Reshaping a minibinder against a glutathione-dependent peroxiredoxin

The target was a glutathione-dependent peroxiredoxin, an enzyme that reduces peroxides. Its sequence, possibly one domain of the protein, was: MTIAKGDSLPSTTFTKMTQNGPEPVGSDEYFAGRTVAIFSVPGAFTPTCSAKHLPGFVEKADALKAKGVDEIACTAVNDVFVMGAWGKSAGADDKVTMLADGNGDFAKAVGLTMDGSKFGLGTRGQRFSMIVKDGVVAELNVEEPGDYKVSSADHMLGQL

The 70-residue minibinder started as: SAVEEDLRMLRLIRRDDMEDYDAAIDDLERRIREAGGNSGELREALRIVRAAKAAFMQRMRRAQRRLERQ

Computed backbone of the complex, before any changes:
């Protein structure tokens, strides 16, 4: 089933890179009591993701927080080492939290996957963004394949 | 043919993502040169990106061989 506006997020576990190495991040705890801007990309180190999507949220992080966003997160079906390095290369620092969905559990649980297995890419997450308030989806913006329109930080700013 | 189209798509994906890995490597190398003495986290990121690029290349070679056998 595909998640919709008004739904509670499913309970999954992400992984985050820290100074002490990989650490789990439970979705229930991460989203509890917060307004979170989370966006999903099909894969780290791919053109639109690296050139536009992640940099856009890094650039607009302060504007999003000024409008009531407590946390900004990027997720992708990539391992925590790749996600951490990608965040470092993009200057994510303390502006965007890089949450690895390495087994695709979150993408599958929200029903927003795409199949890249023919090309050796495995199951990937679709491109989307959400505003999540206390674990409940307040806005959901899902791209059509190949598009970069509604999931941008600029679009999200207009929804706040 | 379907196989020929899939191989064409694989080559495009490989090319585009390879360019992105290479750009990230170049960027990290530049930032390390600019940082002077406090570049440990940048060097770790560089090592990880290089390993990810190598793993990506290996996956692309395997996918290509699978498609060619069809």
């Amino acid at each position: 089933m595909t998640i919709a506006k008004g739904d509670s997020l499913p309970s999954t576990t992400f992984t985050k890179m820290t100074q002490n190495g990989p650490e789990p991040v439970g979705s229930d705890e991460y989203f509890a009591g917060r307004t979170v801007a989370i966006f999903s990309v099909p894969g780290a180190f791919t053109p639109t993701c690296s050139a536009k999507h992640l940099p856009g949220f890094v650039e607009k992080a302060d504007a999003l927080k000024a409008k009531g966003v407590d946390e900004i997160a990027c997720t992708a079906v990539n391992d925590v080492f790749v996600m951490g390095a990608w965040g470092k290369s993009a200057g994510a620092d303390d502006k965007v939290t890089m949450l690895a969905d390495g087994n695709g559990d979150f993408a599958k649980a929200v029903g927003l996957t795409m199949d890249g297995s023919k090309f050796g890419l495995g199951t990937r997450g679709q491109r989307f963004s959400m505003i999540v308030k206390d674990g409940v989806v307040a806005e959901l913006n899902v791209e059509e394949p190949g598009d970069y329109k509604v999931s941008s930080a600029d679009h999200m700013l207009g929804q706040l | 043919s379907a196989v020929e189209e899939d191989l064409r798509m694989l080559r495009l994906i490989r090319r585009d993502d390879m360019e992105d890995y290479d750009a990230a490597i170049d960027d990290l190398e530049r930032r390390i040169r600019e940082a002077g003495g406090n570049s440990g986290e940048l060097r770790e990121a560089l090592r990880i990106v290089r390993a990810a690029k190598a793993a990506f290349m290996q996956r692309m070679r395997r996918a290509q061989r699978r498609l060619e056998r069809q």

The site on the target included a stretch from Phe45 to Ser50, a helical face running from Phe81 to Ser89, and a loop carrying Lys118, Phe119 and Leu121. The binder met it with two helices. All structures and binding outcomes here were computed, not measured. Each variant was made from, and compared with, the best design so far, called the template.

The V49A variant was predicted to be a weaker binder than the starting template. Val49, in the binder's second helix, had rested against the target's Phe45, and with alanine the complex could not be modelled reliably. The shorter side chain probably left that aromatic ring less well covered.

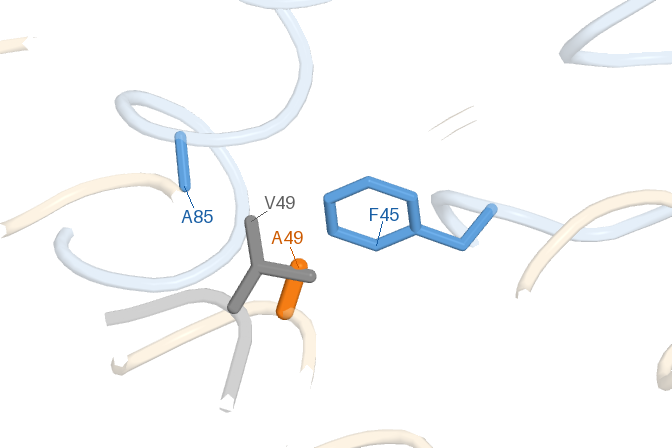
V49A near the target's Phe45 and Ala85, with the old side chain gray, the new one orange and target residues blue. Each close-up shows one of several predicted models, with close polar atoms joined by dashes; the text goes by what most predictions agree on, which may be fewer bonds.

Taken alone, F56H was expected to bind less tightly. Phe56, in the second helix, only grazed the target's Leu121, yet histidine left the binding mode uncertain. So light a contact explains little, though a polar ring may have suited these surroundings less.

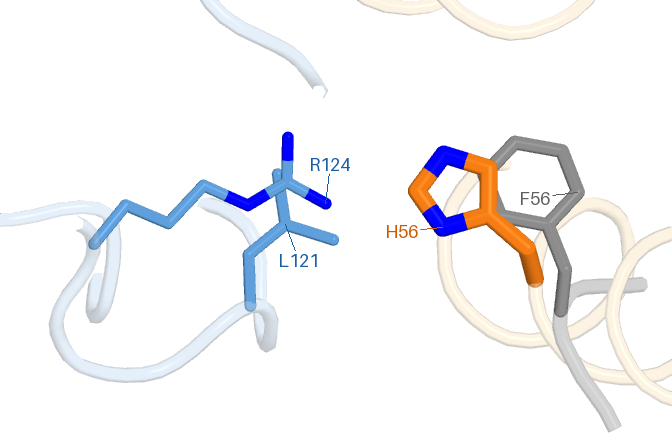
F56H with the target's Leu121 and Arg124.

In a word or two, the prediction for I48Y was much worse. The second helix's Ile48 had lain against the target's Phe81 and Ala85, and tyrosine gave no dependable complex. Its long, rigid ring may not have fitted there.

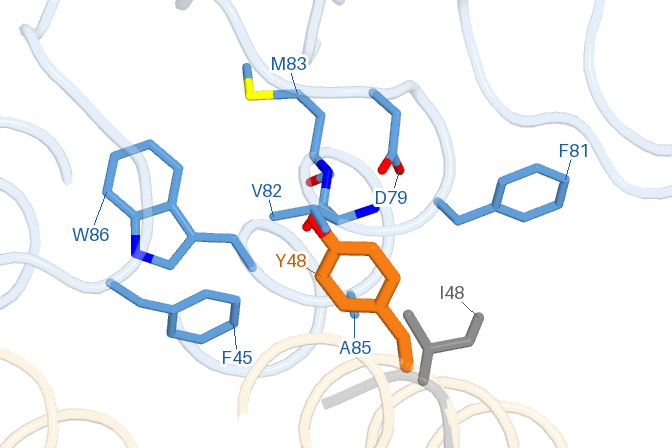
I48Y laid onto the template's pose, with target residues including Phe81, Val82 and Ala85.

With D20S, binding was predicted to strengthen. Asp20, in the first helix, had touched the target's Phe45, Thr46 and Pro47 and hydrogen-bonded to its Ser50 and the backbone of Thr46. Serine lay against Phe45 and bonded to that residue's backbone instead. Shedding a charge beside a largely nonpolar patch may have outweighed the lost contacts. This variant became the template.

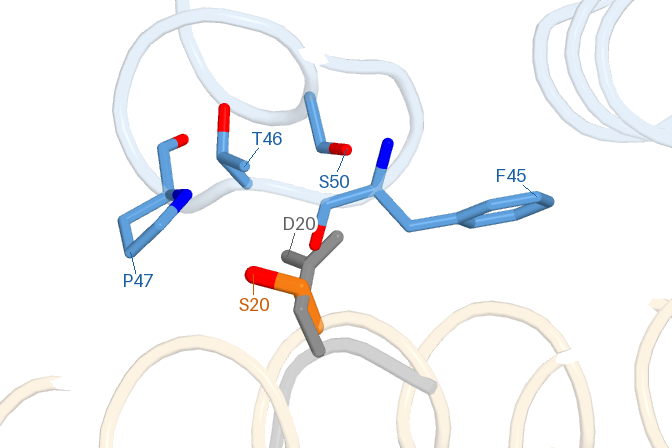
D20S with the target's Phe45, Thr46, Pro47 and Ser50.

Modelled binding under I48K was severely impaired. Isoleucine's contact with the target's Phe81 and Ala85 gave way to an unresolved interface. Lysine is flexible but charged, and like tyrosine it probably could not reproduce the compact, nonpolar fit.

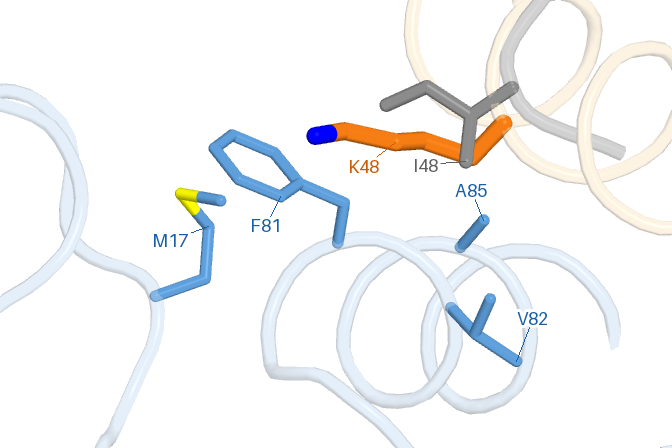
I48K laid onto the template's pose, with the target's Met17, Phe81, Val82 and Ala85.

The I48F variant came out as a far weaker binder in the predictions, again without a reliable placement. Phenylalanine is hydrophobic like isoleucine, so the space by the target's Phe81 and Ala85 seemed to select for shape as well.

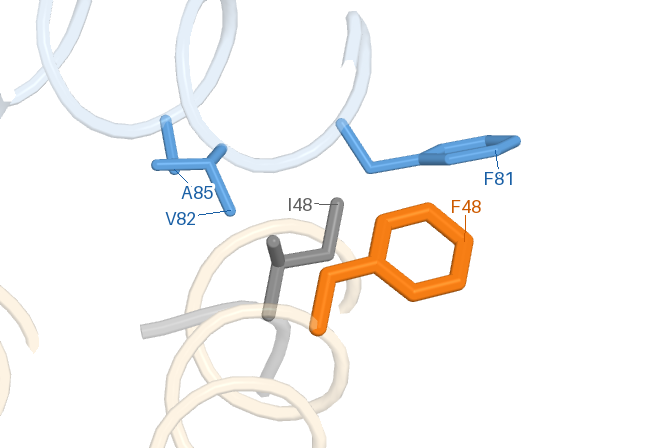
I48F with the target's Phe81, Val82 and Ala85.

R66K was expected to hold the target less tightly. Arg66, late in the second helix, had brushed the target's Ser117 and Lys118, whereas lysine made no consistent contact. The charge was unchanged, so arginine's longer reach may have mattered, though the evidence was thin.

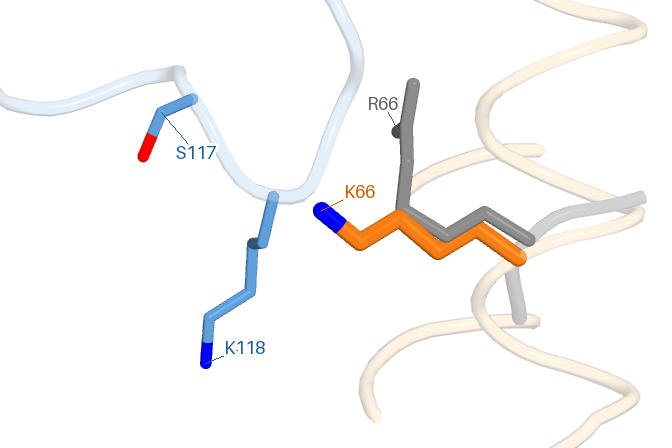
R66K with the target's Ser117 and Lys118.

For D17F/Y21S, the computed verdict was far worse. In the first helix, Asp17 had met the target's Thr46 and Tyr21 its Phe45, and the variant had no trustworthy bound structure. Either the added bulk or the lost aromatic contact could have been responsible.

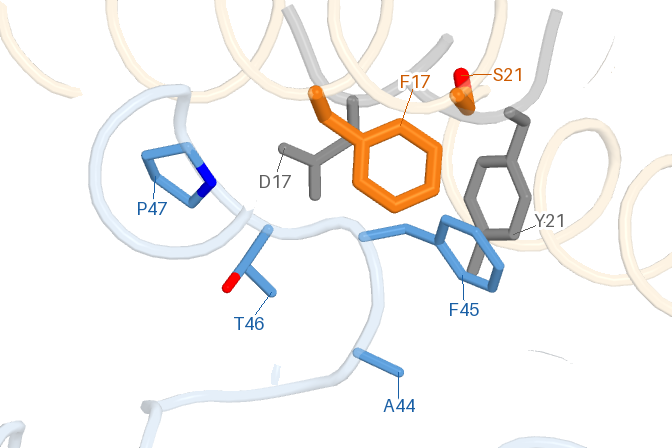
D17F/Y21S with the target's Ala44, Phe45, Thr46 and Pro47.

When D16T/R59L was applied, predicted binding weakened sharply. The first helix's Asp16 had touched the target's Pro47, while the second helix's Arg59 sat near the target's like-charged Arg124. Removing that repulsion might have been expected to help, but the complex became uncertain, and neither substitution was tested alone.

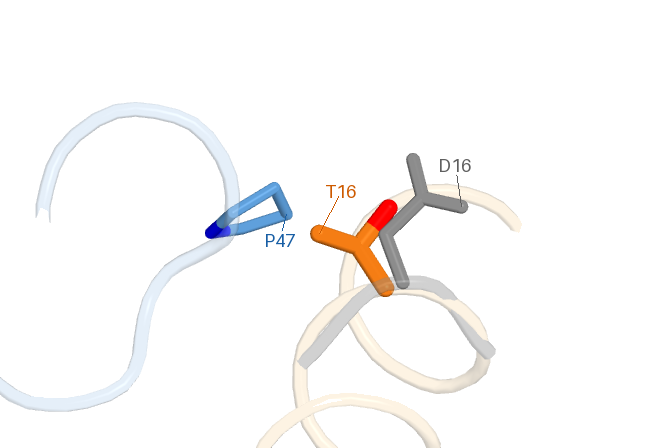
D16T laid onto the template's pose, with the target's Pro47.

Computed binding under L28K was greatly impaired. Leu28, in the first helix, had leaned on the target's Ser89, and lysine yielded no convincing complex. A positive charge near the target's Lys88, or poorer packing within the binder, could account for this.

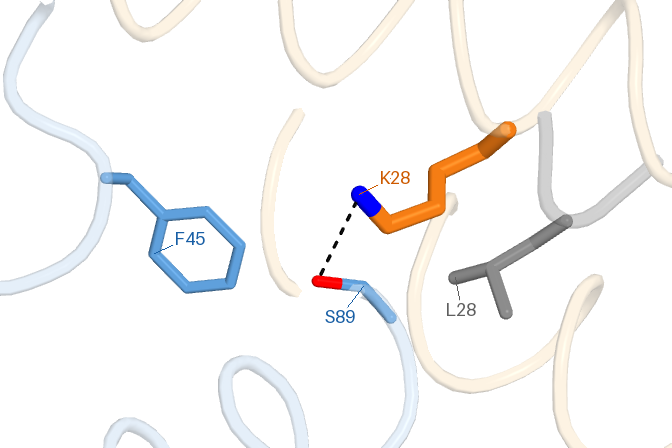
L28K with the target's Phe45 and Ser89.

The S20Y variant was predicted to be about as strong a binder as the template. Tyrosine gave up serine's hydrogen bond to the target's Phe45 backbone but spread across its Phe45, Pro47, Ser50 and Ala51. The broader contact perhaps offset the lost bond, and serine stayed.

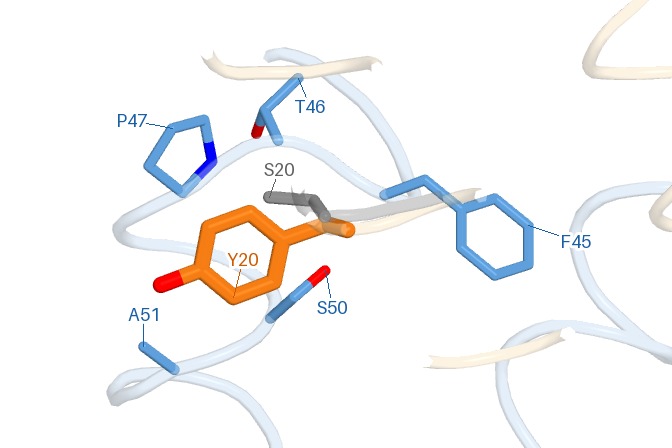
S20Y with the target's Phe45, Thr46, Pro47, Ser50 and Ala51.

On its own, V49W was expected to bind far less tightly. Where valine had met the target's Phe45, tryptophan left the binder without a clear placement. Together with the alanine result, this suggested a space sized for a medium side chain.

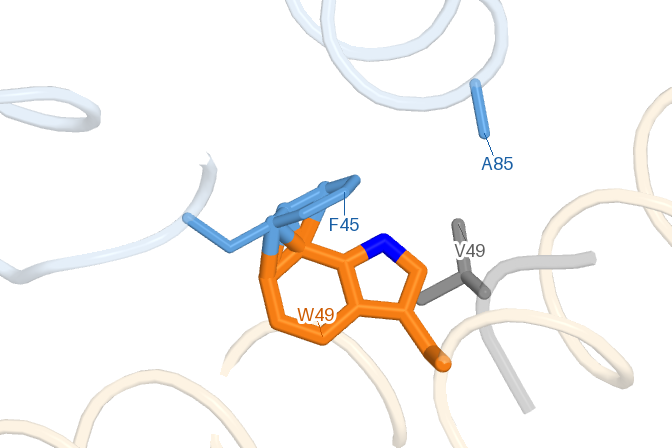
V49W with the target's Phe45 and Ala85.

Summed up briefly, the prediction for D16W/A45F was much worse. The binder's Asp16 had adjoined the target's Pro47, and its Ala45, in the second helix, the target's Ala85 and Lys88. No reliable complex emerged. Either large ring might have held the surfaces apart.

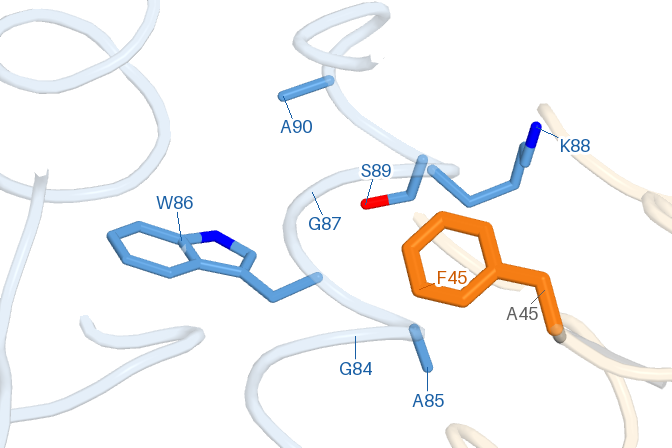
A45F laid onto the template's pose, with target residues including Ala85, Lys88 and Ser89.

With A24G/I25M, modelled binding strengthened greatly. In the first helix, Ala24 had pressed against the target's Phe45, whereas glycine only skimmed Phe45 and Ser89. Neither isoleucine nor methionine at binder position 25 made a lasting target contact.

Elsewhere, the binder's Asp27 gained contact with the target's Ser89 and its Leu28 with Lys88, while its Leu42 left Lys88 and its Ser20 lost the backbone hydrogen bond. The helix may have settled differently, but neither substitution could be credited separately. Both entered the template.

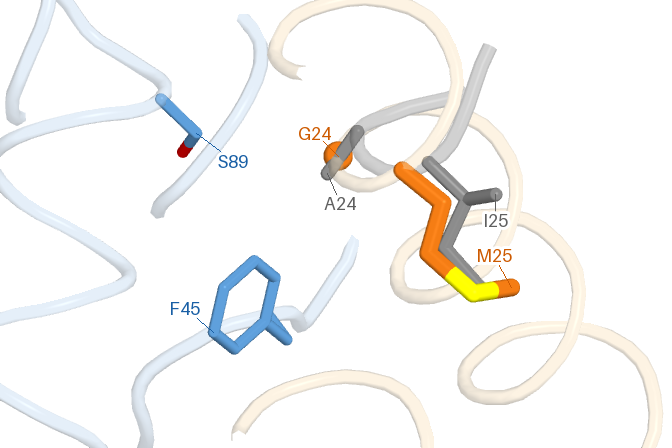
A24G/I25M with the target's Phe45 and Ser89.

Predicted binding under A63M/L67F was severely impaired. Near the end of the second helix, Ala63 had sat against the target's Phe119 and Leu67 against its Lys118. With both enlarged, the binding mode was unclear, possibly because one or both crowded this loop.

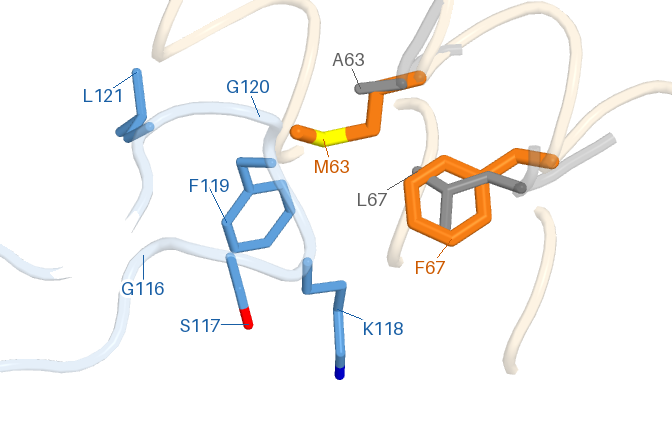
A63M/L67F laid onto the template's pose, with target residues including Lys118, Phe119 and Leu121.

The A45I variant was a far weaker binder by prediction. The binder's alanine had nestled against the target's Ala85 and Lys88, and isoleucine gave no dependable structure. This single substitution suggested little room for bulk, consistent with the earlier variant carrying phenylalanine here.

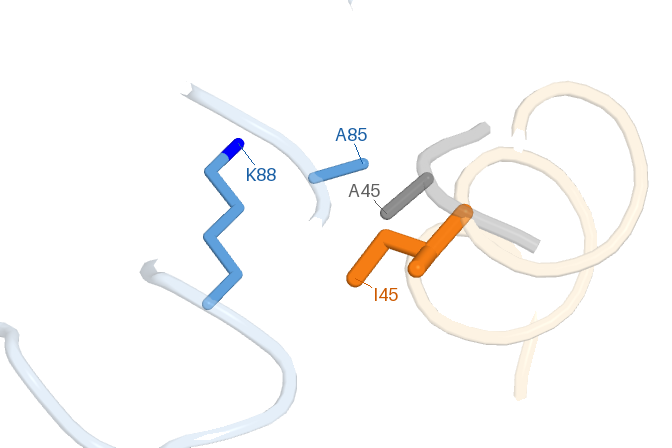
A45I with the target's Ala85 and Lys88.

Taken alone, S20D was expected to bind much less tightly. Serine had been touching the target's Phe45 and Thr46, and restoring aspartate left the complex unresolved. Aspartate had been accommodated in the starting design, so its charge may have become harder to place after A24G/I25M.

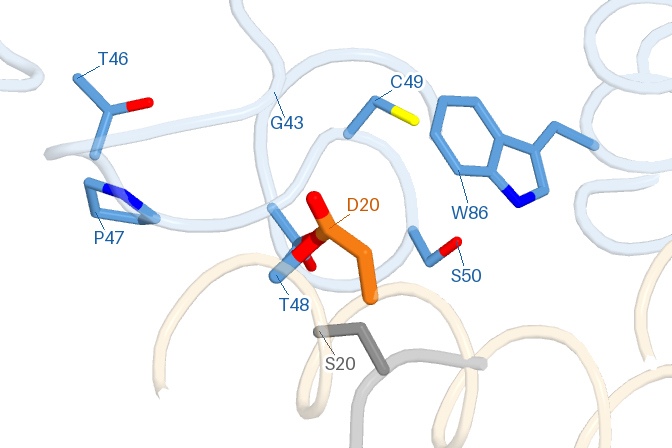
S20D with target residues including Thr46, Pro47 and Ser50.

In a word, the prediction for D27N was better. The first helix's Asp27 had rested on the target's Ser89, which asparagine only brushed. The contacts did not explain the gain, though a neutral amide may cost less to place at an interface than a carboxylate. Asn27 joined the template.

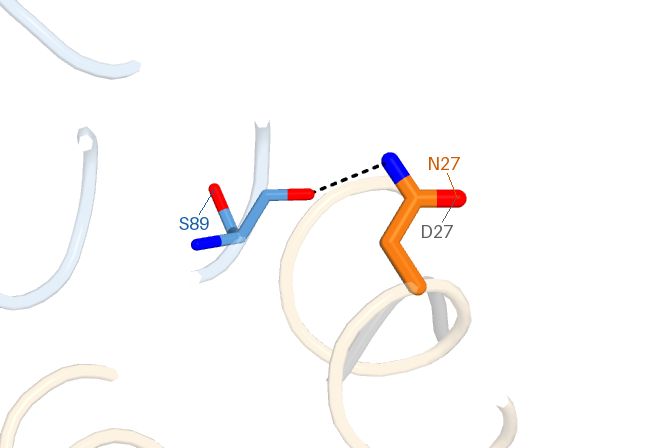
D27N with the target's Ser89.

When D6S was applied, computed binding weakened. Asp6, early in the first helix, had lain against the target's Lys118 and formed a salt bridge with it. Serine managed a hydrogen bond to that lysine, apparently an incomplete replacement for the charge pairing.

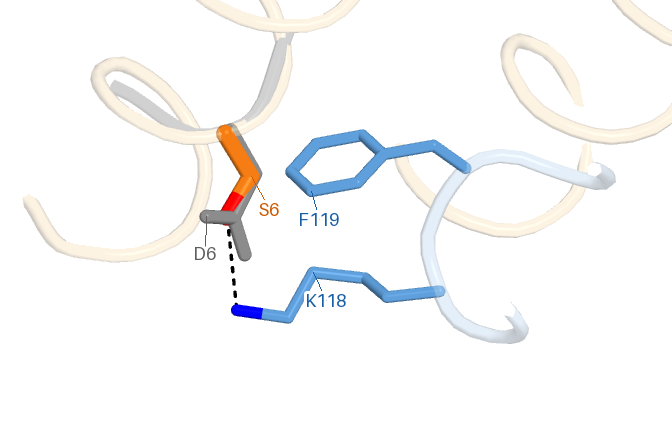
D6S with the target's Lys118 and Phe119.

The best design overall carried D20S/A24G/I25M/D27N and was predicted to bind far better than the start, with a confidently modelled interface. Its sequence was: SAVEEDLRMLRLIRRDDMESYDAGMDNLERRIREAGGNSGELREALRIVRAAKAAFMQRMRRAQRRLERQ

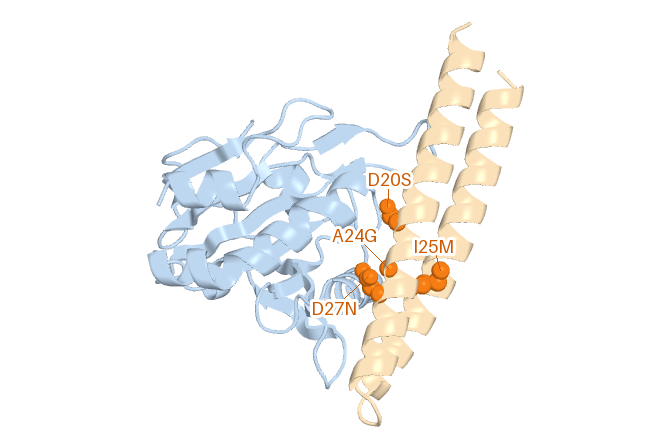
The final complex, with the target pale blue, the binder pale orange and side chains that differ from the start as orange spheres.

The predictions favored a close, mostly nonpolar fit around the target's Phe45 and the helix beside it. The binder's Tyr21 and medium-sized Val49 covered Phe45, its branched Ile48 met Phe81 and Ala85, its small Ala45 tucked against Ala85 and Lys88, and its Leu28 reached Lys88 and Ser89. At the other end, the target's Phe119 was held by the binder's Met9, Leu10, Ile13 and Ala63, though none of these was varied alone.

Among polar binder positions, the predictions favored an acid at 6, opposite the target's Lys118, but neutral side chains at 20 (serine or tyrosine) and 27 (asparagine). Gly24 and Met25 were supported only as a pair, and Asp16 and Asp17, beside the target's Pro47 and Thr46, were changed only in unfavorable pairs. Phe56 and Arg66 were worth keeping despite their faint contacts. Above all, the predictions argued against extra bulk at binder positions 45, 48 and 49, lysine at 28 or 48, and a return to aspartate at 20.